User: The target is UPF0150 protein jhp_0960 from Helicobacter pylori.

Target sequence: MLINAVIEKDENGYFAFVPFLKGCVSQGKSYEEALRNIKEAIELYLGDLEADELAFLSKKNSVIAPIEIAFA

Starting binder: SLSFEEALAKAEEVIAEMIDAIFAGGISEEEAEEKIEELYEALLELLRNEPVSEEETREIAKEYLLLLTEAGSKEEAEYIGKKFMARLVNN

The two are predicted to dock like this:
Amino acid sequence: MLINAVIEKDENGYFAFVPFLKGCVSQGKSYEEALRNIKEAIELYLGDLEADELAFLSKKNSVIAPIEIAFA
Amino acid sequence: SLSFEEALAKAEEVIAEMIDAIFAGGISEEEAEEKIEELYEALLELLRNEPVSEEETREIAKEYLLLLTEAGSKEEAEYIGKKFMARLVNN
Repeated sequence: MLINAVIEKDENGYFAFVPFLKGCVSQGKSYEEALRNIKEAIELYLGDLEADELAFLSKKNSVIAPIEIAFA
Repeated sequence: SLSFEEALAKAEEVIAEMIDAIFAGGISEEEAEEKIEELYEALLELLRNEPVSEEETREIAKEYLLLLTEAGSKEEAEYIGKKFMARLVNN
């Protein structure tokens, strides 16, 4: 099952979250650490779900759409 | 039981208290457990319609505290706390 996460870089590290999993967040000192941590957070968040609940989540449509906007 | 708005206000308050305690000299294990329980109670309402169990909700509260303790400054922890709160109201 694939789940999309967002990783934001700031001056002090990386903040990670999952848009459709409210409250599922993590952080890391590097991109790789943040990836590892958000994977663990997702597994924790979904860890007690039954197979039918996981199947329902996998049917949710989730796309990453690059949006071009005009800047000066 | 708490309303959604009351739970949101409670979560914000507890996170602020966690941050204050961490940067006022450290948070004791007993105080950490108390704040984790308070945050957990608020998260139960905030996440009631989410695909997360009550047991996992408690682990989320623990993870929030851990992430705040790893901040390099109080200002960074306050920023992280604001991001936590934003993710609790985002649909």

Advisor: All structures and binding effects here are computed, not measured.

User: How does a candidate with the binder mutations P51R and I60L fare?

Advisor: P51 sits in a loop and I60 in helix 3; their contacts are unknown because the starting binder cannot be placed reliably. The candidate ranks about the same, and its placement is also uncertain. The start remains the current lead.

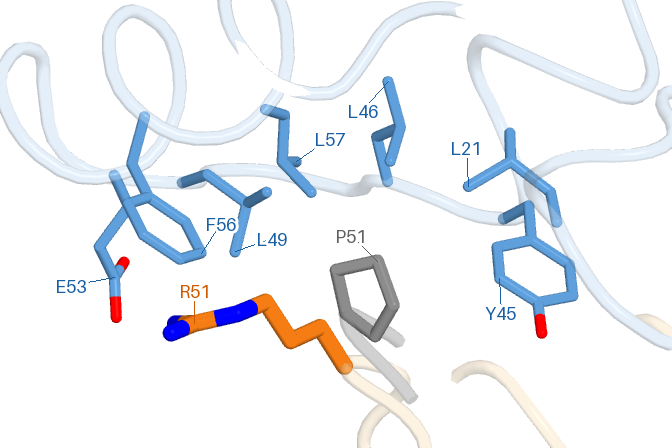
P51R, with the old side chain gray, the new one orange and target residues, including Y45, L49 and E53, blue. Only one of the repeated predictions is pictured each time, with dashes for its possible hydrogen bonds; the text goes by what most predictions agree on, which may be fewer bonds.

User: What about P51L with L67H?

Advisor: Neither P51 nor L67, in helix 3, has known partners in the starting binder. This pair ranks lower, with no dependable structure to explain why.

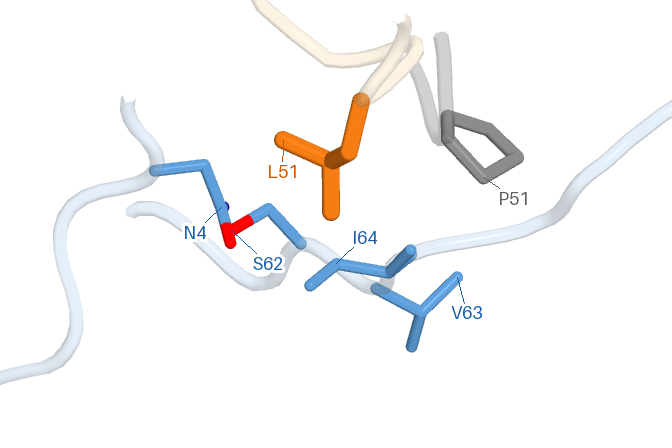
P51L near target N4, V63 and I64, with the old binder overlaid on the new pose.

User: And R87H alone?

Advisor: R87 lies in helix 4, its contacts likewise unresolved. The result is a predicted loss, and the docking is too uncertain to suggest a cause.

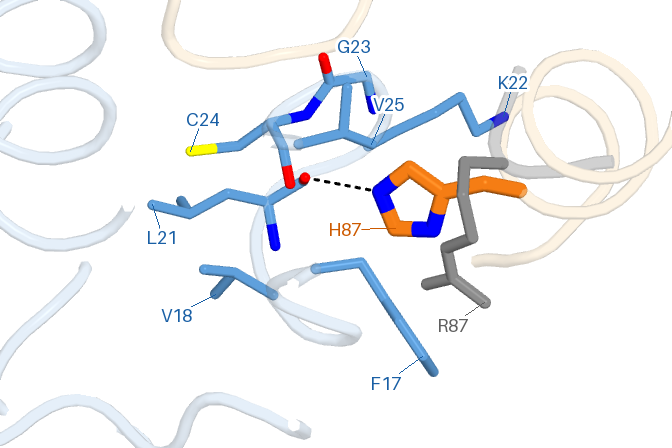
R87H with target F17, K22 and V25.

User: What do E59A and E63V do?

Advisor: They replace two helix 3 glutamates whose partners are unknown. The modelled interface improves, making this the current lead. The binder now has a defined position, with A59 against target Y45 and D48, and V63 against target V25 and Y45. Small nonpolar side chains probably suit this largely hydrophobic patch better than carboxylates, which are costly to bury, though neither mutation can be credited alone.

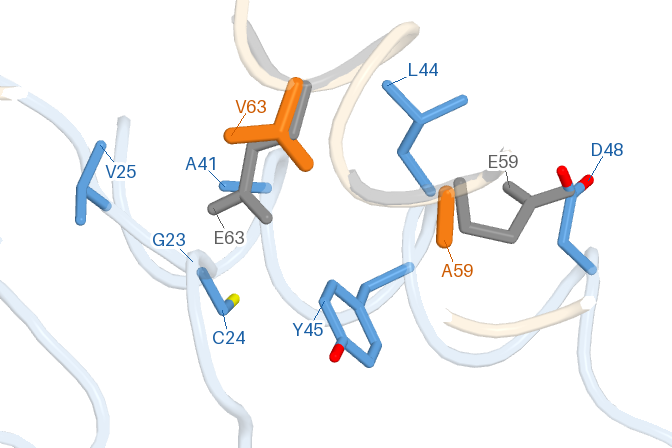
E59A and E63V near target V25, Y45 and D48, with the old binder overlaid.

User: On that background, how is F84Y?

Advisor: F84, in helix 4, rests on target G23 and V25. The ranking is essentially unchanged, so F84 stays. Tyrosine keeps both contacts and hydrogen bonds to the G23 backbone, but lost helix 3 contacts may offset that.

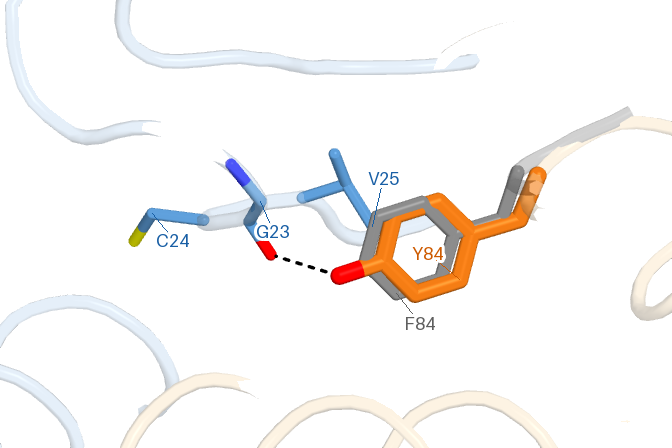
F84Y beside target G23, C24 and V25.

User: What happens with E56Q and R87N?

Advisor: E56, in helix 3, touches target Y45 and L49, near the like-charged E53. Binder R87 forms a salt bridge with target E8 and lies against F15 and F17. Predicted affinity is far lower, and the binder loses its defined placement. Asparagine may be too short to cover those aromatic rings, although E56Q could contribute.

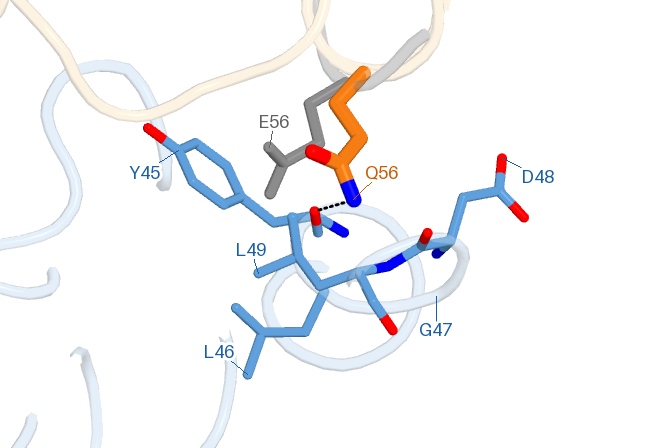
E56Q near target Y45, D48 and L49, with the old binder overlaid.

User: How about L47D with I80Y?

Advisor: L47, in helix 2, grazes target K22, while I80, in helix 4, meets target F15 and Q27. The candidate ranks about level and is not kept. D47 gains a salt bridge to target K22, and Y80 adds a hydrogen bond to the target's N12 backbone. Such polar bonds may only repay the cost of shedding water.

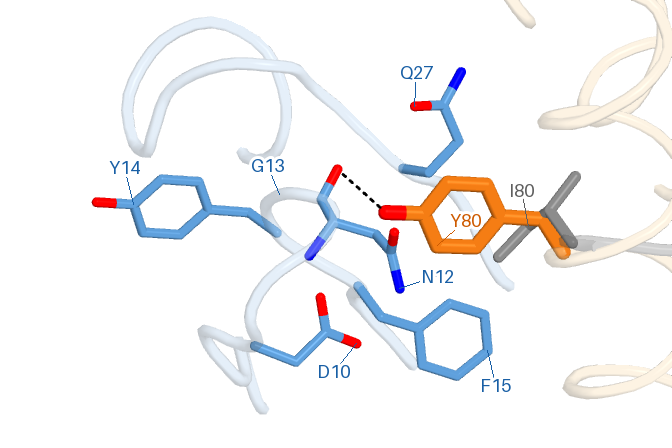
I80Y with target N12, F15 and Q27.

User: And E70L with N91D?

Advisor: E70, in helix 3, hydrogen bonds to the target's Q27 backbone and touches N37, close to E40. The binder's terminal N91 just brushes target K22. There is a large predicted loss, and no reliable complex emerges. Leucine cannot make that hydrogen bond, a plausible cause, but N91D may share responsibility.

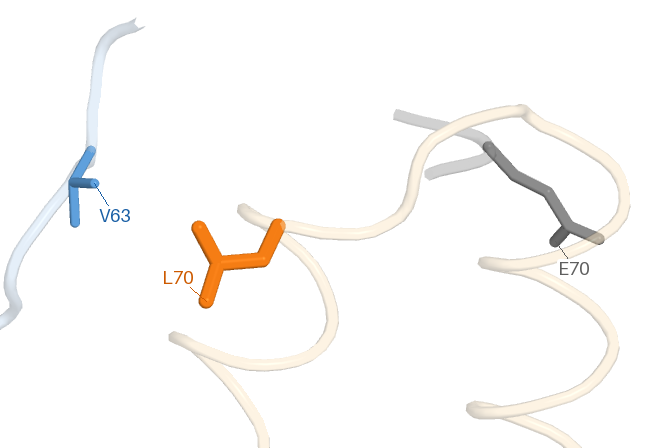
E70L near target V63, with the old binder overlaid.

User: What does A71V do?

Advisor: A71, in the loop after helix 3, scarcely reaches target Q27. This candidate ranks higher and becomes the current lead. Valine sits against Q27, probably filling space that alanine leaves empty. Elsewhere, binder K83 gains a salt bridge to target E8, while binder I80 loses contact with target F15.

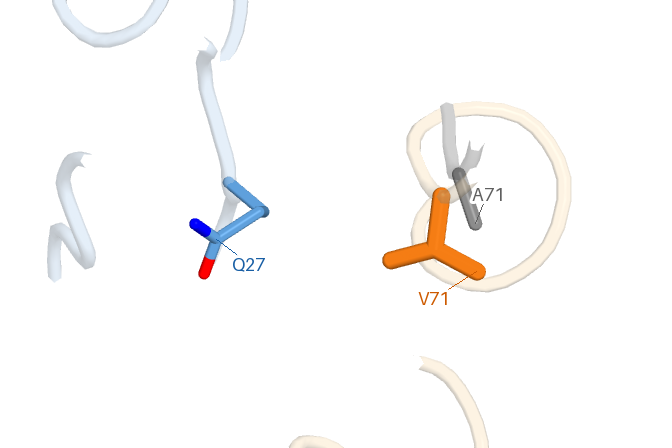
A71V beside target Q27.

User: With V71 in place, how do E55N and L66N fare?

Advisor: Both are in helix 3. E55 touches target L49 and E50 in acidic surroundings, and L66 nestles against target E40, A41 and L44. The modelled interface deteriorates sharply, leaving no trustworthy contacts. Losing leucine's hydrophobic packing is a likely cause, though its effect is not isolated.

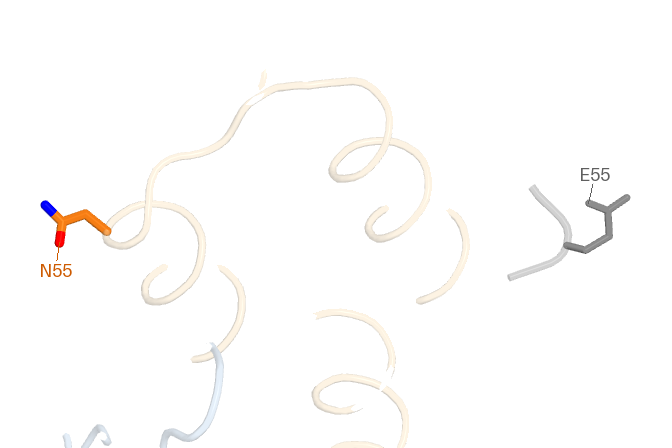
E55N with the old binder overlaid and no target residue near enough to draw.

User: What about Y79Q and N91W?

Advisor: Y79, in helix 4, hydrogen bonds to target D10 and leans on D10 and N12. In the current lead, N91 hydrogen bonds to target K22. The pair ranks far worse, and its docking is uncertain. Removing the tyrosine ring or adding terminal bulk could each be responsible.

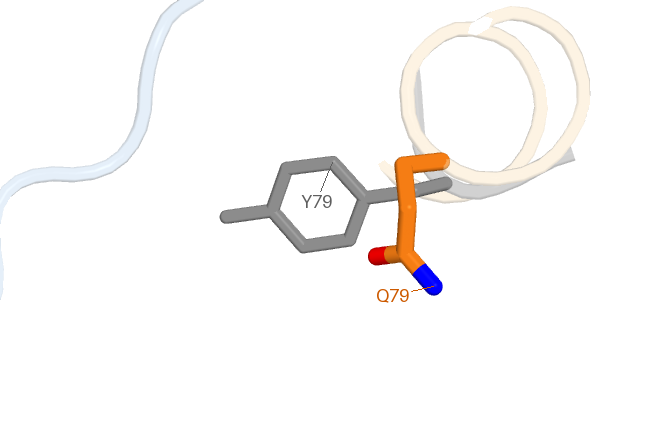
Y79Q with the old binder overlaid and no target residue within drawing range.

User: And I60Y with L66H?

Advisor: I60 contacts target K22, G23 and Y45, while L66 covers target E40, A41 and L44. Predicted affinity is lower. Y60 reaches target L21 and hydrogen bonds to the K22 backbone; H66 bonds to target E40 and keeps L44, but loses A41. The new bonds apparently do not make up for altered aliphatic packing.

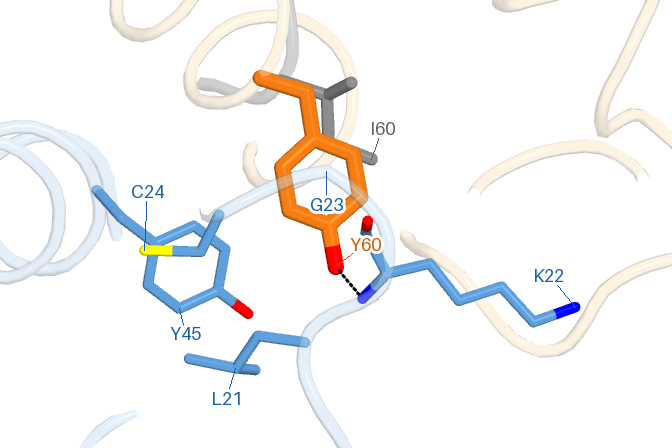
I60Y among target L21, K22, G23 and Y45.

User: How do V52E and R87N compare?

Advisor: Loop residue V52 touches target K22, and R87 now lies across target F15, F17 and V25. The predicted loss is large, with no settled binding position. Both candidates containing R87N fall steeply, which casts suspicion on asparagine, although each carries another mutation.

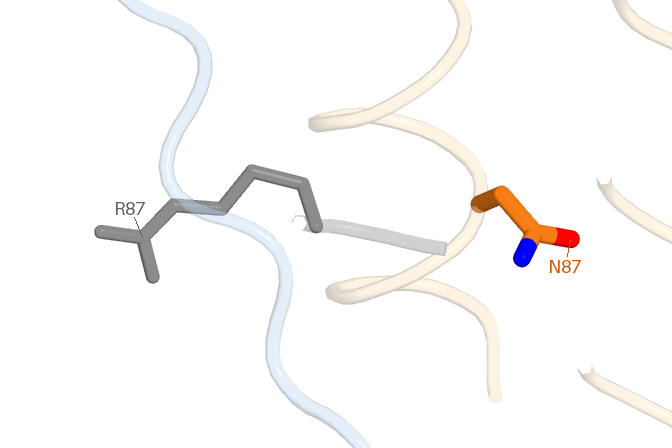
R87N with the old binder overlaid and no target residue close enough to show.

User: What about Y79N by itself?

Advisor: It removes the tyrosine that engages target D10 and N12. The candidate ranks far lower and cannot be placed reliably. This single mutation shows that position 79 matters to the prediction, probably because a short amide cannot match the ring's surface and reach.

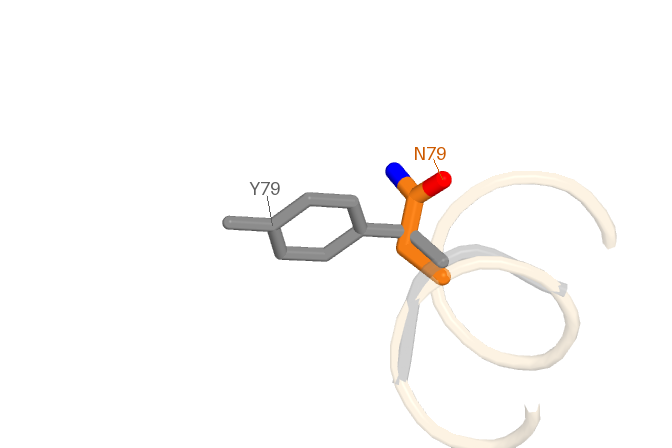
Y79N with the old binder overlaid and no target residue near enough to draw.

User: What comes of K62R with R87L?

Advisor: K62, in helix 3, touches target L44 and forms a salt bridge with D48; R87 covers target F15, F17 and V25. Predicted affinity hardly moves, so the current lead stands. R62 preserves the bridge and the L44 contact, while L87 retains only target F17. Position 87 therefore seems not to require a positive charge.

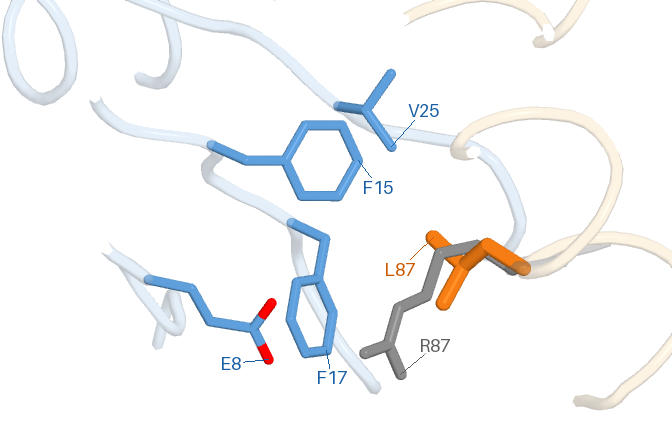
R87L with target E8, F15, F17 and V25.

User: And I60F with E70H?

Advisor: I60 sits against target K22, G23 and Y45, and E70 bonds to the target's Q27 backbone while touching N37. This candidate ranks worse. F60 adds a contact with target L21, and H70 exchanges the backbone bond for one to target E40. That exchange may be unfavorable, or a ring at binder position 60 may fit poorly, as I60Y also suggests.

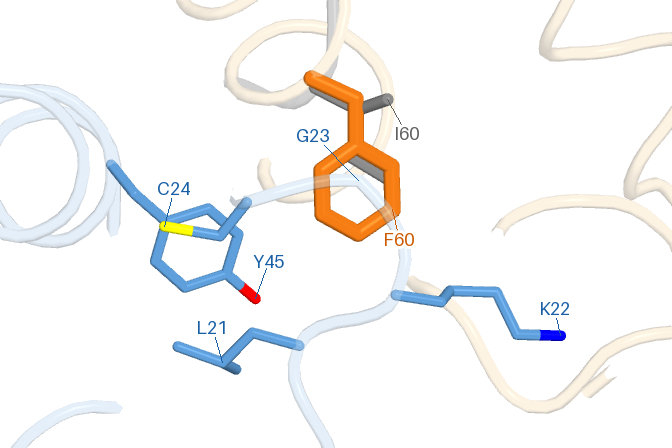
I60F among target L21, K22, G23 and Y45.

User: How about E70L with V71L?

Advisor: Both original residues engage target Q27, E70 by hydrogen bonding and V71 by packing. The modelled interface deteriorates greatly, and the new contacts cannot be trusted. E70L again accompanies a steep fall, suggesting that this spot prefers a polar residue, though L71 might also be too bulky.

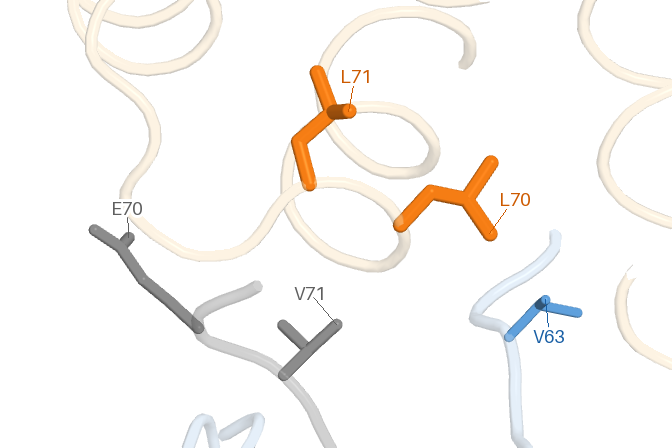
E70L and V71L with target V63, the old binder overlaid.

User: What do F84A and R87H do together?

Advisor: In the current lead, F84 only skims target G23 and V25, while R87 rests on target F15, F17 and V25. There is a large predicted gain, and both mutations are kept. A84 lightly touches target V25, H87 lies against target F15 and F17, and binder I80 regains target F15. Removing the bulky phenylalanine may let helix 4 settle against these rings. R87H alone ranks lower in the starting binder, so context seems to matter, and neither mutation earns sole credit.

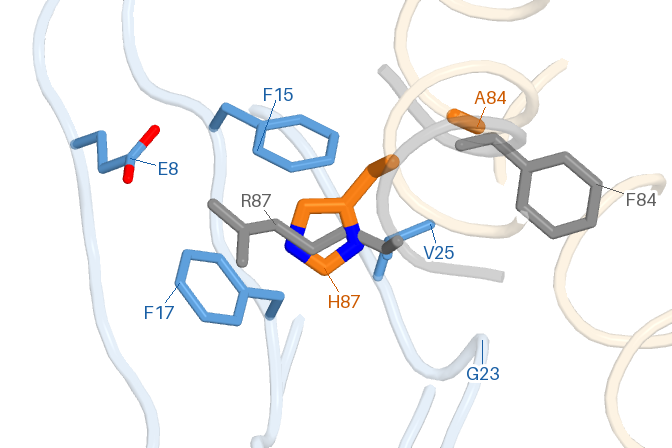
F84A and R87H with target F15, F17, G23 and V25.

User: Which design ranks best overall, and what does this target want?

Advisor: The best carries E59A, E63V, A71V, F84A and R87H, and ranks far above the start.

Its sequence: SLSFEEALAKAEEVIAEMIDAIFAGGISEEEAEEKIEELYEALLELLRNEPVSEEETRAIAKVYLLLLTEVGSKEEAEYIGKKAMAHLVNN

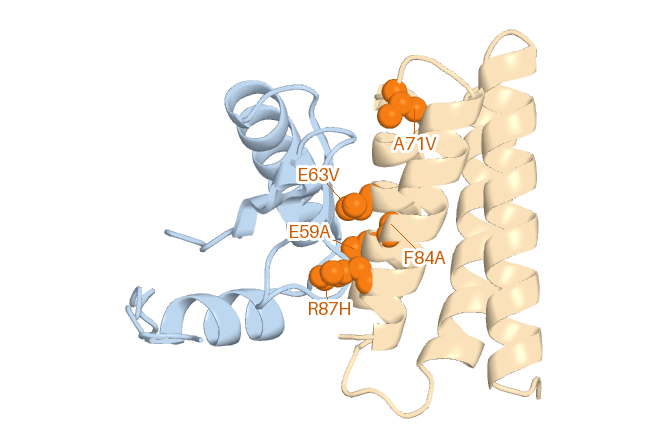
The whole final complex, with the target pale blue, the binder pale orange and side chains differing from the start as orange spheres.

The predictions favor an interface carried by binder helices 3 and 4. On helix 3, they favor small nonpolar residues at 59 and 63 against target Y45, aliphatic ones at 60 and 66, and a positive charge at 62 facing target D48. Binder position 70 appears best left as glutamate, followed by valine at 71 against target Q27.

On helix 4, they favor tyrosine at 79 for target D10 and N12, and alanine at 84 paired with histidine at 87, which meets target F15 and F17.

They argue against asparagine at binder position 79. Less certainly, since the mutations come in pairs, they disfavor glutamates at 59 and 63, aromatic rings at 60, polar residues at 66, leucine at 70 and asparagine at 87. Extra hydrogen bonds or salt bridges do not by themselves ensure higher predicted affinity.